A binder at this site on a TIGR02453 family protein from Bacteroidota had to cover aromatic and aliphatic side chains interspersed with charged ones, repaying the cost of taking water away from any polar group it buried. Structures and shifts in binding alike came from computation, not measurement.

Target sequence: MISKYSLDFLSNLQANNNRPWFEEHKNDYLRTKKELEVLIKKVETNLNKVDNIEFSKLYRIYRDVRFSKNKLPYKDYLGGYYRRFGHDRRGTYTFDISPNGASVVGGGFFGPNTDDLLRIRKEFEMDGSYIDKITTEKAFVDSFGSLKGISLKTAPRGFDKNHPNIKWLRMKQFLAFRNFTDDEVTHKDFADQMTETFITLRPFLDYMTDILTTDMNGVSIL

Starting minibinder, 83 residues: STREIKRRAREQAERVQADLPDPGDLPEFMYDIQLRIRRAEASGDPSAVQYLEDDDKDTFEVVITVNGVLVVLDDDGLFVEVN

Predicted starting complex, target first:
Amino acid sequence: MISKYSLDFLSNLQANNNRPWFEEHKNDYLRTKKELEVLIKKVETNLNKVDNIEFSKLYRIYRDVRFSKNKLPYKDYLGGYYRRFGHDRRGTYTFDISPNGASVVGGGFFGPNTDDLLRIRKEFEMDGSYIDKITTEKAFVDSFGSLKGISLKTAPRGFDKNHPNIKWLRMKQFLAFRNFTDDEVTHKDFADQMTETFITLRPFLDYMTDILTTDMNGVSIL
Amino acid sequence: STREIKRRAREQAERVQADLPDPGDLPEFMYDIQLRIRRAEASGDPSAVQYLEDDDKDTFEVVITVNGVLVVLDDDGLFVEVN
Repeated sequence: MISKYSLDFLSNLQANNNRPWFEEHKNDYLRTKKELEVLIKKVETNLNKVDNIEFSKLYRIYRDVRFSKNKLPYKDYLGGYYRRFGHDRRGTYTFDISPNGASVVGGGFFGPNTDDLLRIRKEFEMDGSYIDKITTEKAFVDSFGSLKGISLKTAPRGFDKNHPNIKWLRMKQFLAFRNFTDDEVTHKDFADQMTETFITLRPFLDYMTDILTTDMNGVSIL
Repeated sequence: STREIKRRAREQAERVQADLPDPGDLPEFMYDIQLRIRRAEASGDPSAVQYLEDDDKDTFEVVITVNGVLVVLDDDGLFVEVN
């Protein structure tokens, strides 16, 4: 579980995002990092009871500013992801611990490339019933609400703007996140709640992986 | 214009792709951009994320602003911030 002091550290880093402040509070960061390292490994062990996790990764606190106008040196959250074992290795379990009730757990498909997106769209054009069912299941709705992601404003090229599944066809990202309050993050159950949230996402990840690892006839392309 | 923004984004995406890690990794910069989008959407300000009108009808790229910062989601599924 994550301590309230670690959430307070992240909040203070958000307000004081500079190198002198960070160096003065380096021990608070190292404690927070250690708590996250324990959490990520506990959740990995739990997930491996019902899935096959190749590795877990905790993002560094230092920002990579090479490609950003934002030159702040530090992240004001700590997050990471799990990569599932397998050739496809598609979709991710992701999370971040953010201050002030902004923590999330979930994941999905952050940016399918052109070929993958075309394959996904062809599937949704042919049969939207599976994605409809997955995203309207009670467990999915209770945890995530709805599937989210940046969408085109118009029909993708080669698809009918009046298709009944047009809403799915316009999506370019396919993400689901469950919000966690600070009280939930600091609760002794948090690792179990993270694990349950990832398991709730898994039918969606598996469905999308099946699309991306088979041709339109359902034959493996691996 | 969005055509020029997309051109600059494509140049940036080429630099980013040259530096991408293992294909199974989720790059930190992409997660960071997505987190900023999520926070902007959660702010309750309807202008925090704005889609720009597309000058070039032949692309699948999406140009948005996130609290005033230009971001392009390109055809290859990369988020790039445009200066």

Each design was made from, and compared with, the incumbent, the best binder up to that point.

## E28K and D75S

Binder Glu28, in helix 2, lay against target Tyr59 and paired with Lys75, while binder loop residue Asp75 hydrogen-bonded through its backbone to target Thr114. In the E28K, D75S variant, predicted recognition was far poorer than in the starting design, which stayed. No reliable pose emerged. Repulsion between the new lysine and target Lys75 was plausible, but this design could not separate the changes.

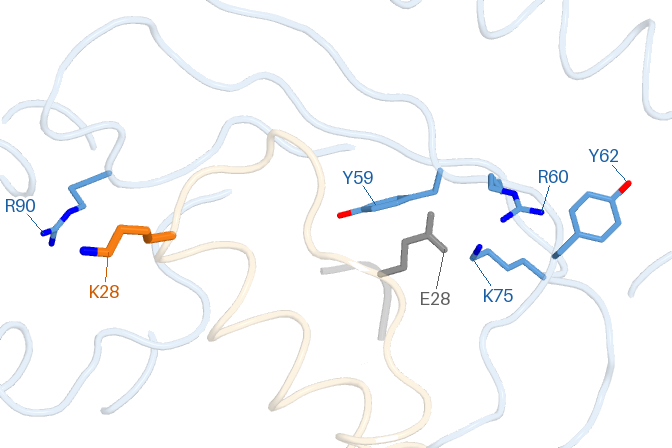
E28K laid onto the earlier pose near target Tyr59 and Lys75, with the old side chain gray, the new orange and target residues blue. The close-ups each come from a single predicted structure, whose polar contacts are dashed; the discussion ignores those that don't recur across predictions.

## D25I

Binder Asp25, in helix 2, formed a salt bridge with target Lys57 and a hydrogen bond to Tyr81. D25I was expected to improve binding and was carried forward. The isoleucine only grazed target Phe55, Tyr81 and Arg83, so the benefit may have come from no longer holding a partly desolvated carboxylate beside aromatic rings.

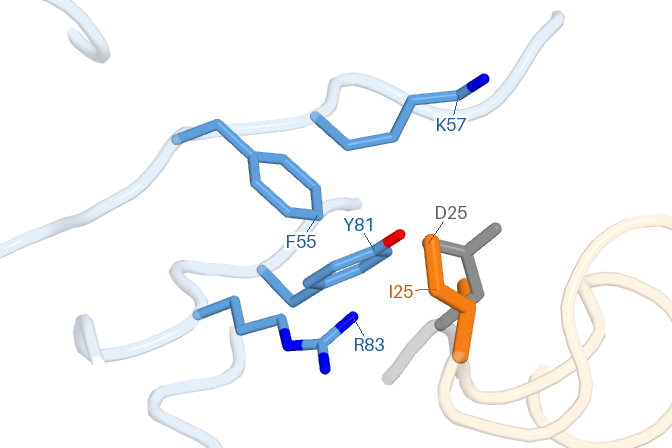
D25I with target Phe55, Lys57, Tyr81 and Arg83.

## R38H

Binder Arg38, in helix 2, paired with target Asp96 and rested on Val104. With R38H, binding was expected to stay level with the incumbent, which was retained. Histidine kept the Val104 contact and hydrogen-bonded to target Asn179, perhaps offsetting the lost salt bridge.

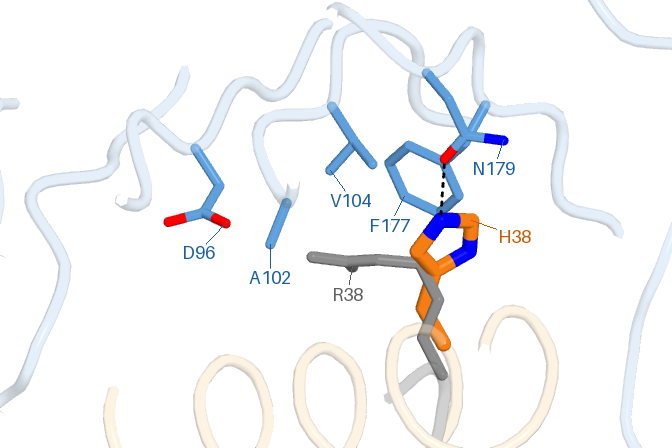
R38H with target Asp96, Val104 and Asn179.

## Q12I and D32F

Binder Gln12, in helix 1, touched target Phe67 and bonded to its backbone; binder Asp32, in helix 2, paired with target Arg63 and bonded to Tyr77. With Q12I and D32F made, recognition was predicted to deteriorate sharply, and both were dropped. The binder could not be placed with confidence. Losing matched polar contacts may have been responsible, though neither change was tested alone.

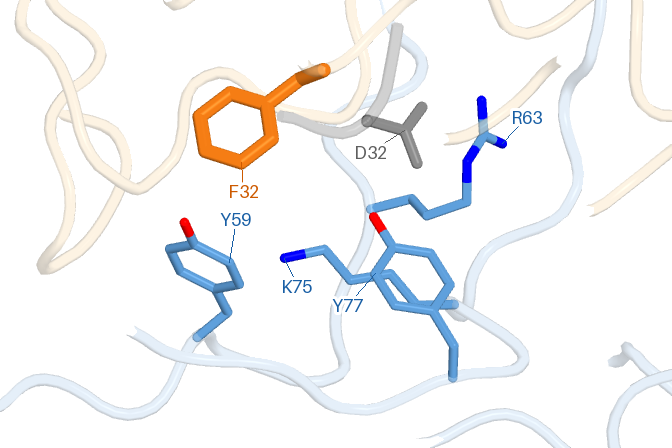
D32F with target Arg63 and Tyr77.

## F60D

Binder loop residue Phe60 leaned on target Arg157, and its backbone bonded to Lys172. The computed effect of F60D was better target engagement, making this design the incumbent. Aspartate preserved the backbone bond and added salt bridges to target Arg121 and Lys172, suggesting that this basic patch suited a carboxylate better than a ring.

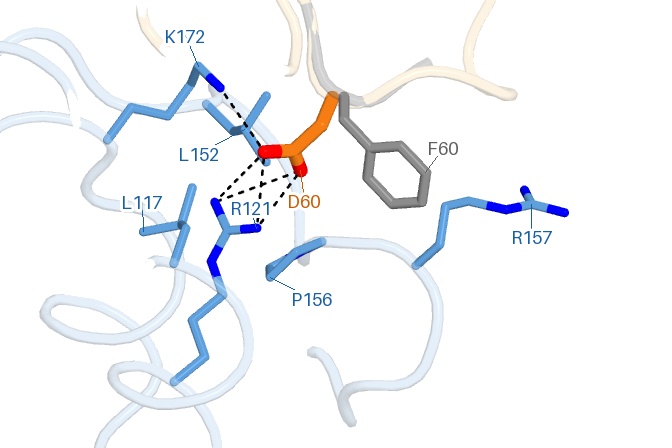
F60D with target Arg121, Arg157 and Lys172.

## I25F

Binder Ile25 now sat against target Phe55. In the I25F variant, modelled recognition was about equal to the incumbent's, so isoleucine stayed. Phenylalanine met the same target residue, and its larger nonpolar surface apparently added little.

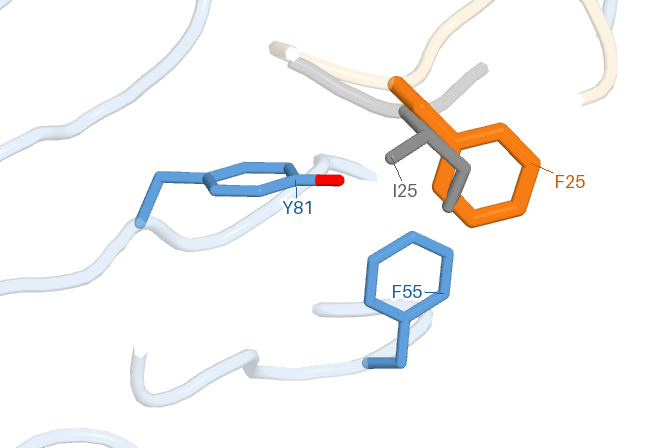
I25F with target Phe55 and Tyr81.

## D76H

Binder loop residue Asp76 hydrogen-bonded to the backbone and side chain of target Thr114. D76H was expected to leave binding much as it was, and was not kept. Histidine still bonded to that threonine, so a negative charge seemed unnecessary here.

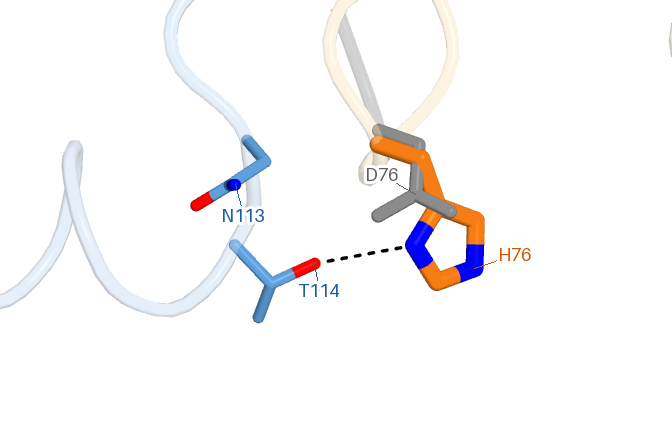
D76H with target Asn113 and Thr114.

## L35R and R36A

In binder helix 2, Leu35 contacted target Tyr77 and Asp96, and Arg36 lay near the like charge of target Arg63. After L35R and R36A, binding was expected to hold level, and the incumbent stood. The new arginine retained target Tyr77, paired with Asp76 and Asp96, and bonded to Ser98; the alanine had no lasting contact. Losses elsewhere, including the bridge from binder Asp32 to target Arg63, may have cancelled these gains.

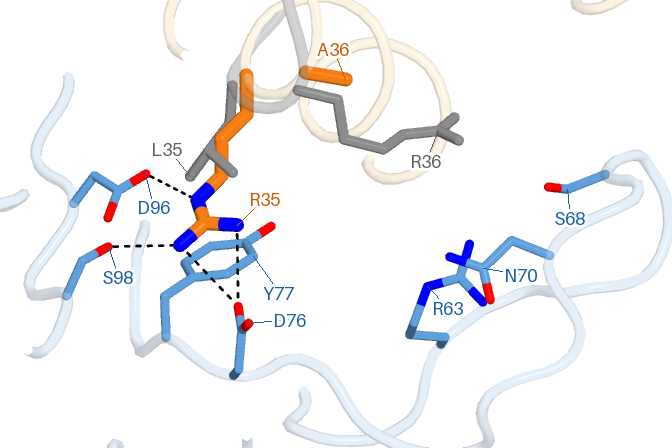
L35R and R36A with target Arg63, Asp76, Tyr77 and Asp96.

## R38Y and K57D

Binder Arg38 engaged target Asp96, Val104 and the Ala102 backbone, whereas binder loop residue Lys57 had no consistent partner. Making R38Y and K57D was predicted to worsen recognition, and neither was adopted. Tyrosine kept only Val104, the aspartate found no steady partner, and binder Tyr31 lost its hold on target Asp96. Leaving that carboxylate less satisfied might have mattered, but R38H had tolerated similar losses, so the contacts did not fully explain the result.

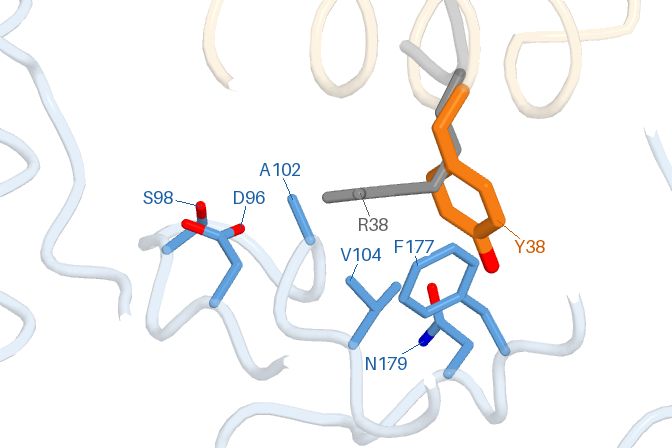
R38Y with target Asp96, Ala102 and Val104.

## D76S

D76S replaced the binder aspartate that hydrogen-bonded to target Thr114. Computed engagement was comparable to the incumbent's, and aspartate remained. Serine merely brushed the target loop from Gly111 to Thr114, implying that the original bonds offered little advantage over bonds to water.

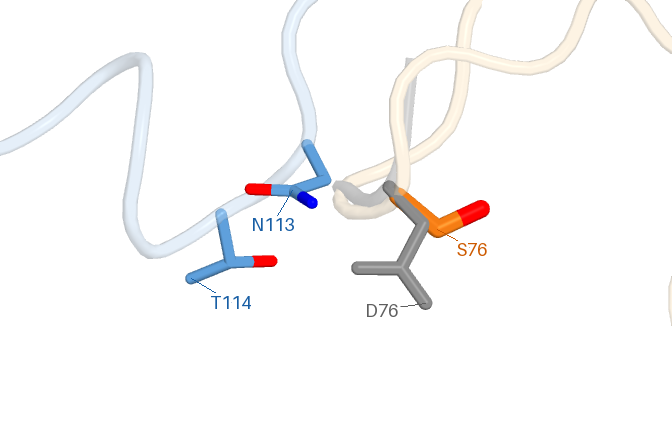
D76S with target Asn113 and Thr114.

## Y51I

Binder Tyr51, in strand 1, lay along target Lys153. In the Y51I variant, predicted recognition roughly matched the incumbent's, and the change was set aside. Isoleucine maintained the contact and added a bond from its backbone to the same lysine, so an aromatic ring appeared dispensable.

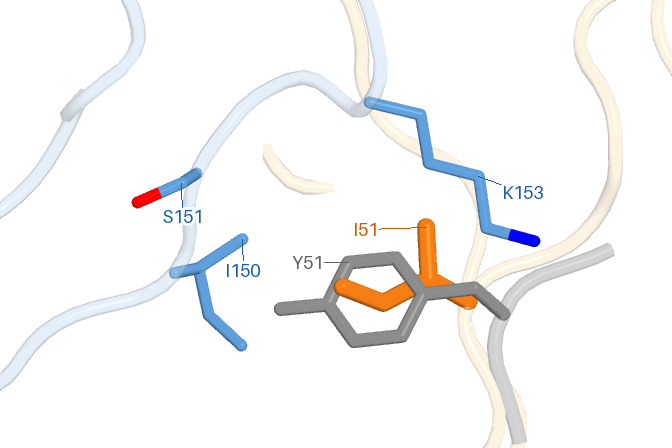
Y51I with target Ile150, Ser151 and Lys153.

## D19A and R38Y

Binder Asp19, in helix 1, paired with target Arg66 but also sat near the negative Asp64; binder Arg38 contacted target Asp96, Ala102 and Val104. D19A with R38Y was expected to leave binding essentially unchanged, so the incumbent remained. Alanine settled against target Phe67, while tyrosine again kept only Val104. A benefit from D19A could have balanced a cost from R38Y, or K57D could have caused the earlier decline.

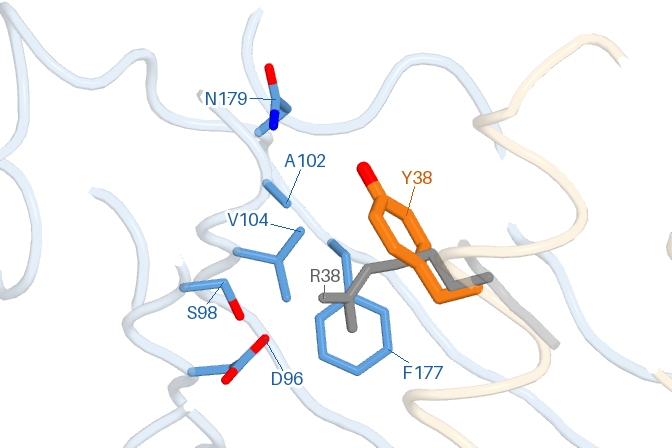
R38Y with target Asp96, Val104 and Phe177.

## Y31F

Binder Tyr31, in helix 2, nestled among target Tyr59, Tyr77, Thr94 and Phe110 and hydrogen-bonded to Asp96. With Y31F, binding was expected to stay about level, and tyrosine was retained. Phenylalanine lost the hydrogen bond and target Phe110 but kept the other packing and reached Gly79. The ring probably mattered more than its hydroxyl.

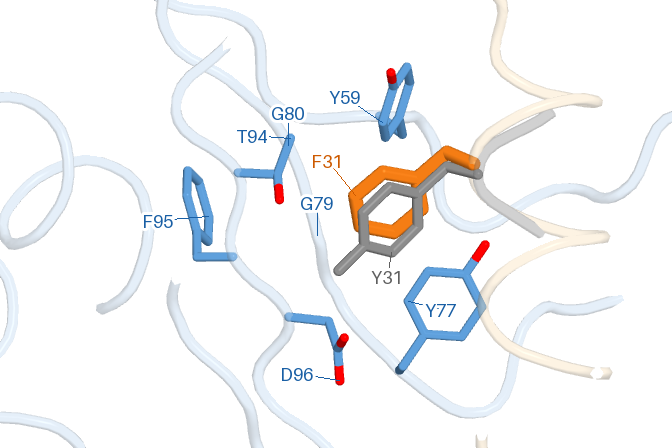
Y31F with target Tyr59, Tyr77, Thr94 and Asp96.

## D19A and P27F

Binder Asp19 lay near target Asp64 and Arg66, and binder Pro27, in helix 2, scarcely reached target Tyr59. With D19A and P27F made, recognition was predicted to improve, and both entered the incumbent. Phenylalanine fitted against target Tyr59, Tyr81, Thr92 and Phe110, while binder Ala19 and Phe29 met target Phe67. Filling an aromatic hollow was a likely contributor, although neither change was isolated.

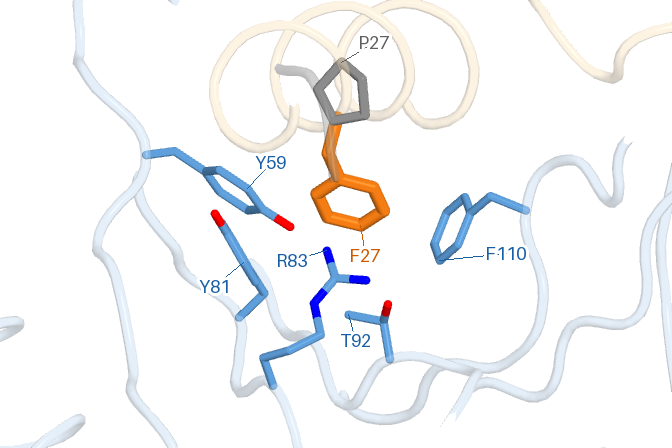
P27F with target Tyr59, Tyr81, Thr92 and Phe110.

## D75S

Binder Asp75 bonded through its backbone to target Thr114. D75S alone had little effect on computed engagement and was not kept. Serine made the same bond, which presumably needed no particular side chain. This pointed to E28K as the cause of the earlier pair's large predicted loss, although the background sequence differed.

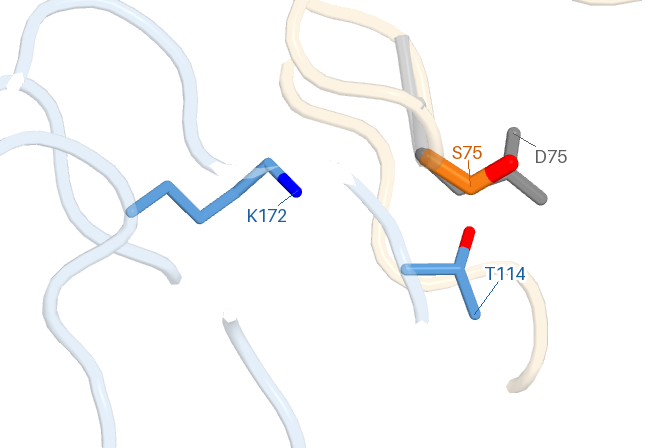
D75S with target Thr114 and Lys172.

## The best design and what the target favored

The best design carried D19A, D25I, P27F and F60D. It was predicted to bind far better than the start, with a confidently modelled interface.

Final sequence: STREIKRRAREQAERVQAALPDPGILFEFMYDIQLRIRRAEASGDPSAVQYLEDDDKDTDEVVITVNGVLVVLDDDGLFVEVN

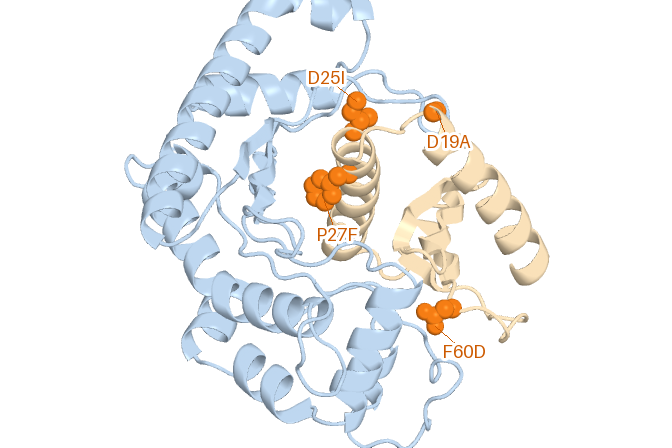
The final complex, with the target pale blue, the binder pale orange and side chains differing from the start as orange spheres.

The predictions favored an interface centred on binder helix 2, with aromatic rings at 27 and 31 against the target's aromatic cluster around Tyr59, and a nonpolar residue at 25. Around this core, binder Glu28 and Asp32 met target Arg60, Lys75 and Arg63, while binder Arg38 and Arg39 met target Asp96 and Asp76.

On the flanks, they favored a carboxylate at binder position 60 for target Arg121 and Lys172 and, in combination with Phe27, alanine at binder position 19 against target Phe67. Binder positions 51, 75 and 76 tolerated the substitutions tried, and 38 accepted histidine. The predictions argued against lysine at binder position 28, against making 12 and 32 hydrophobic together, and against combining R38Y with K57D.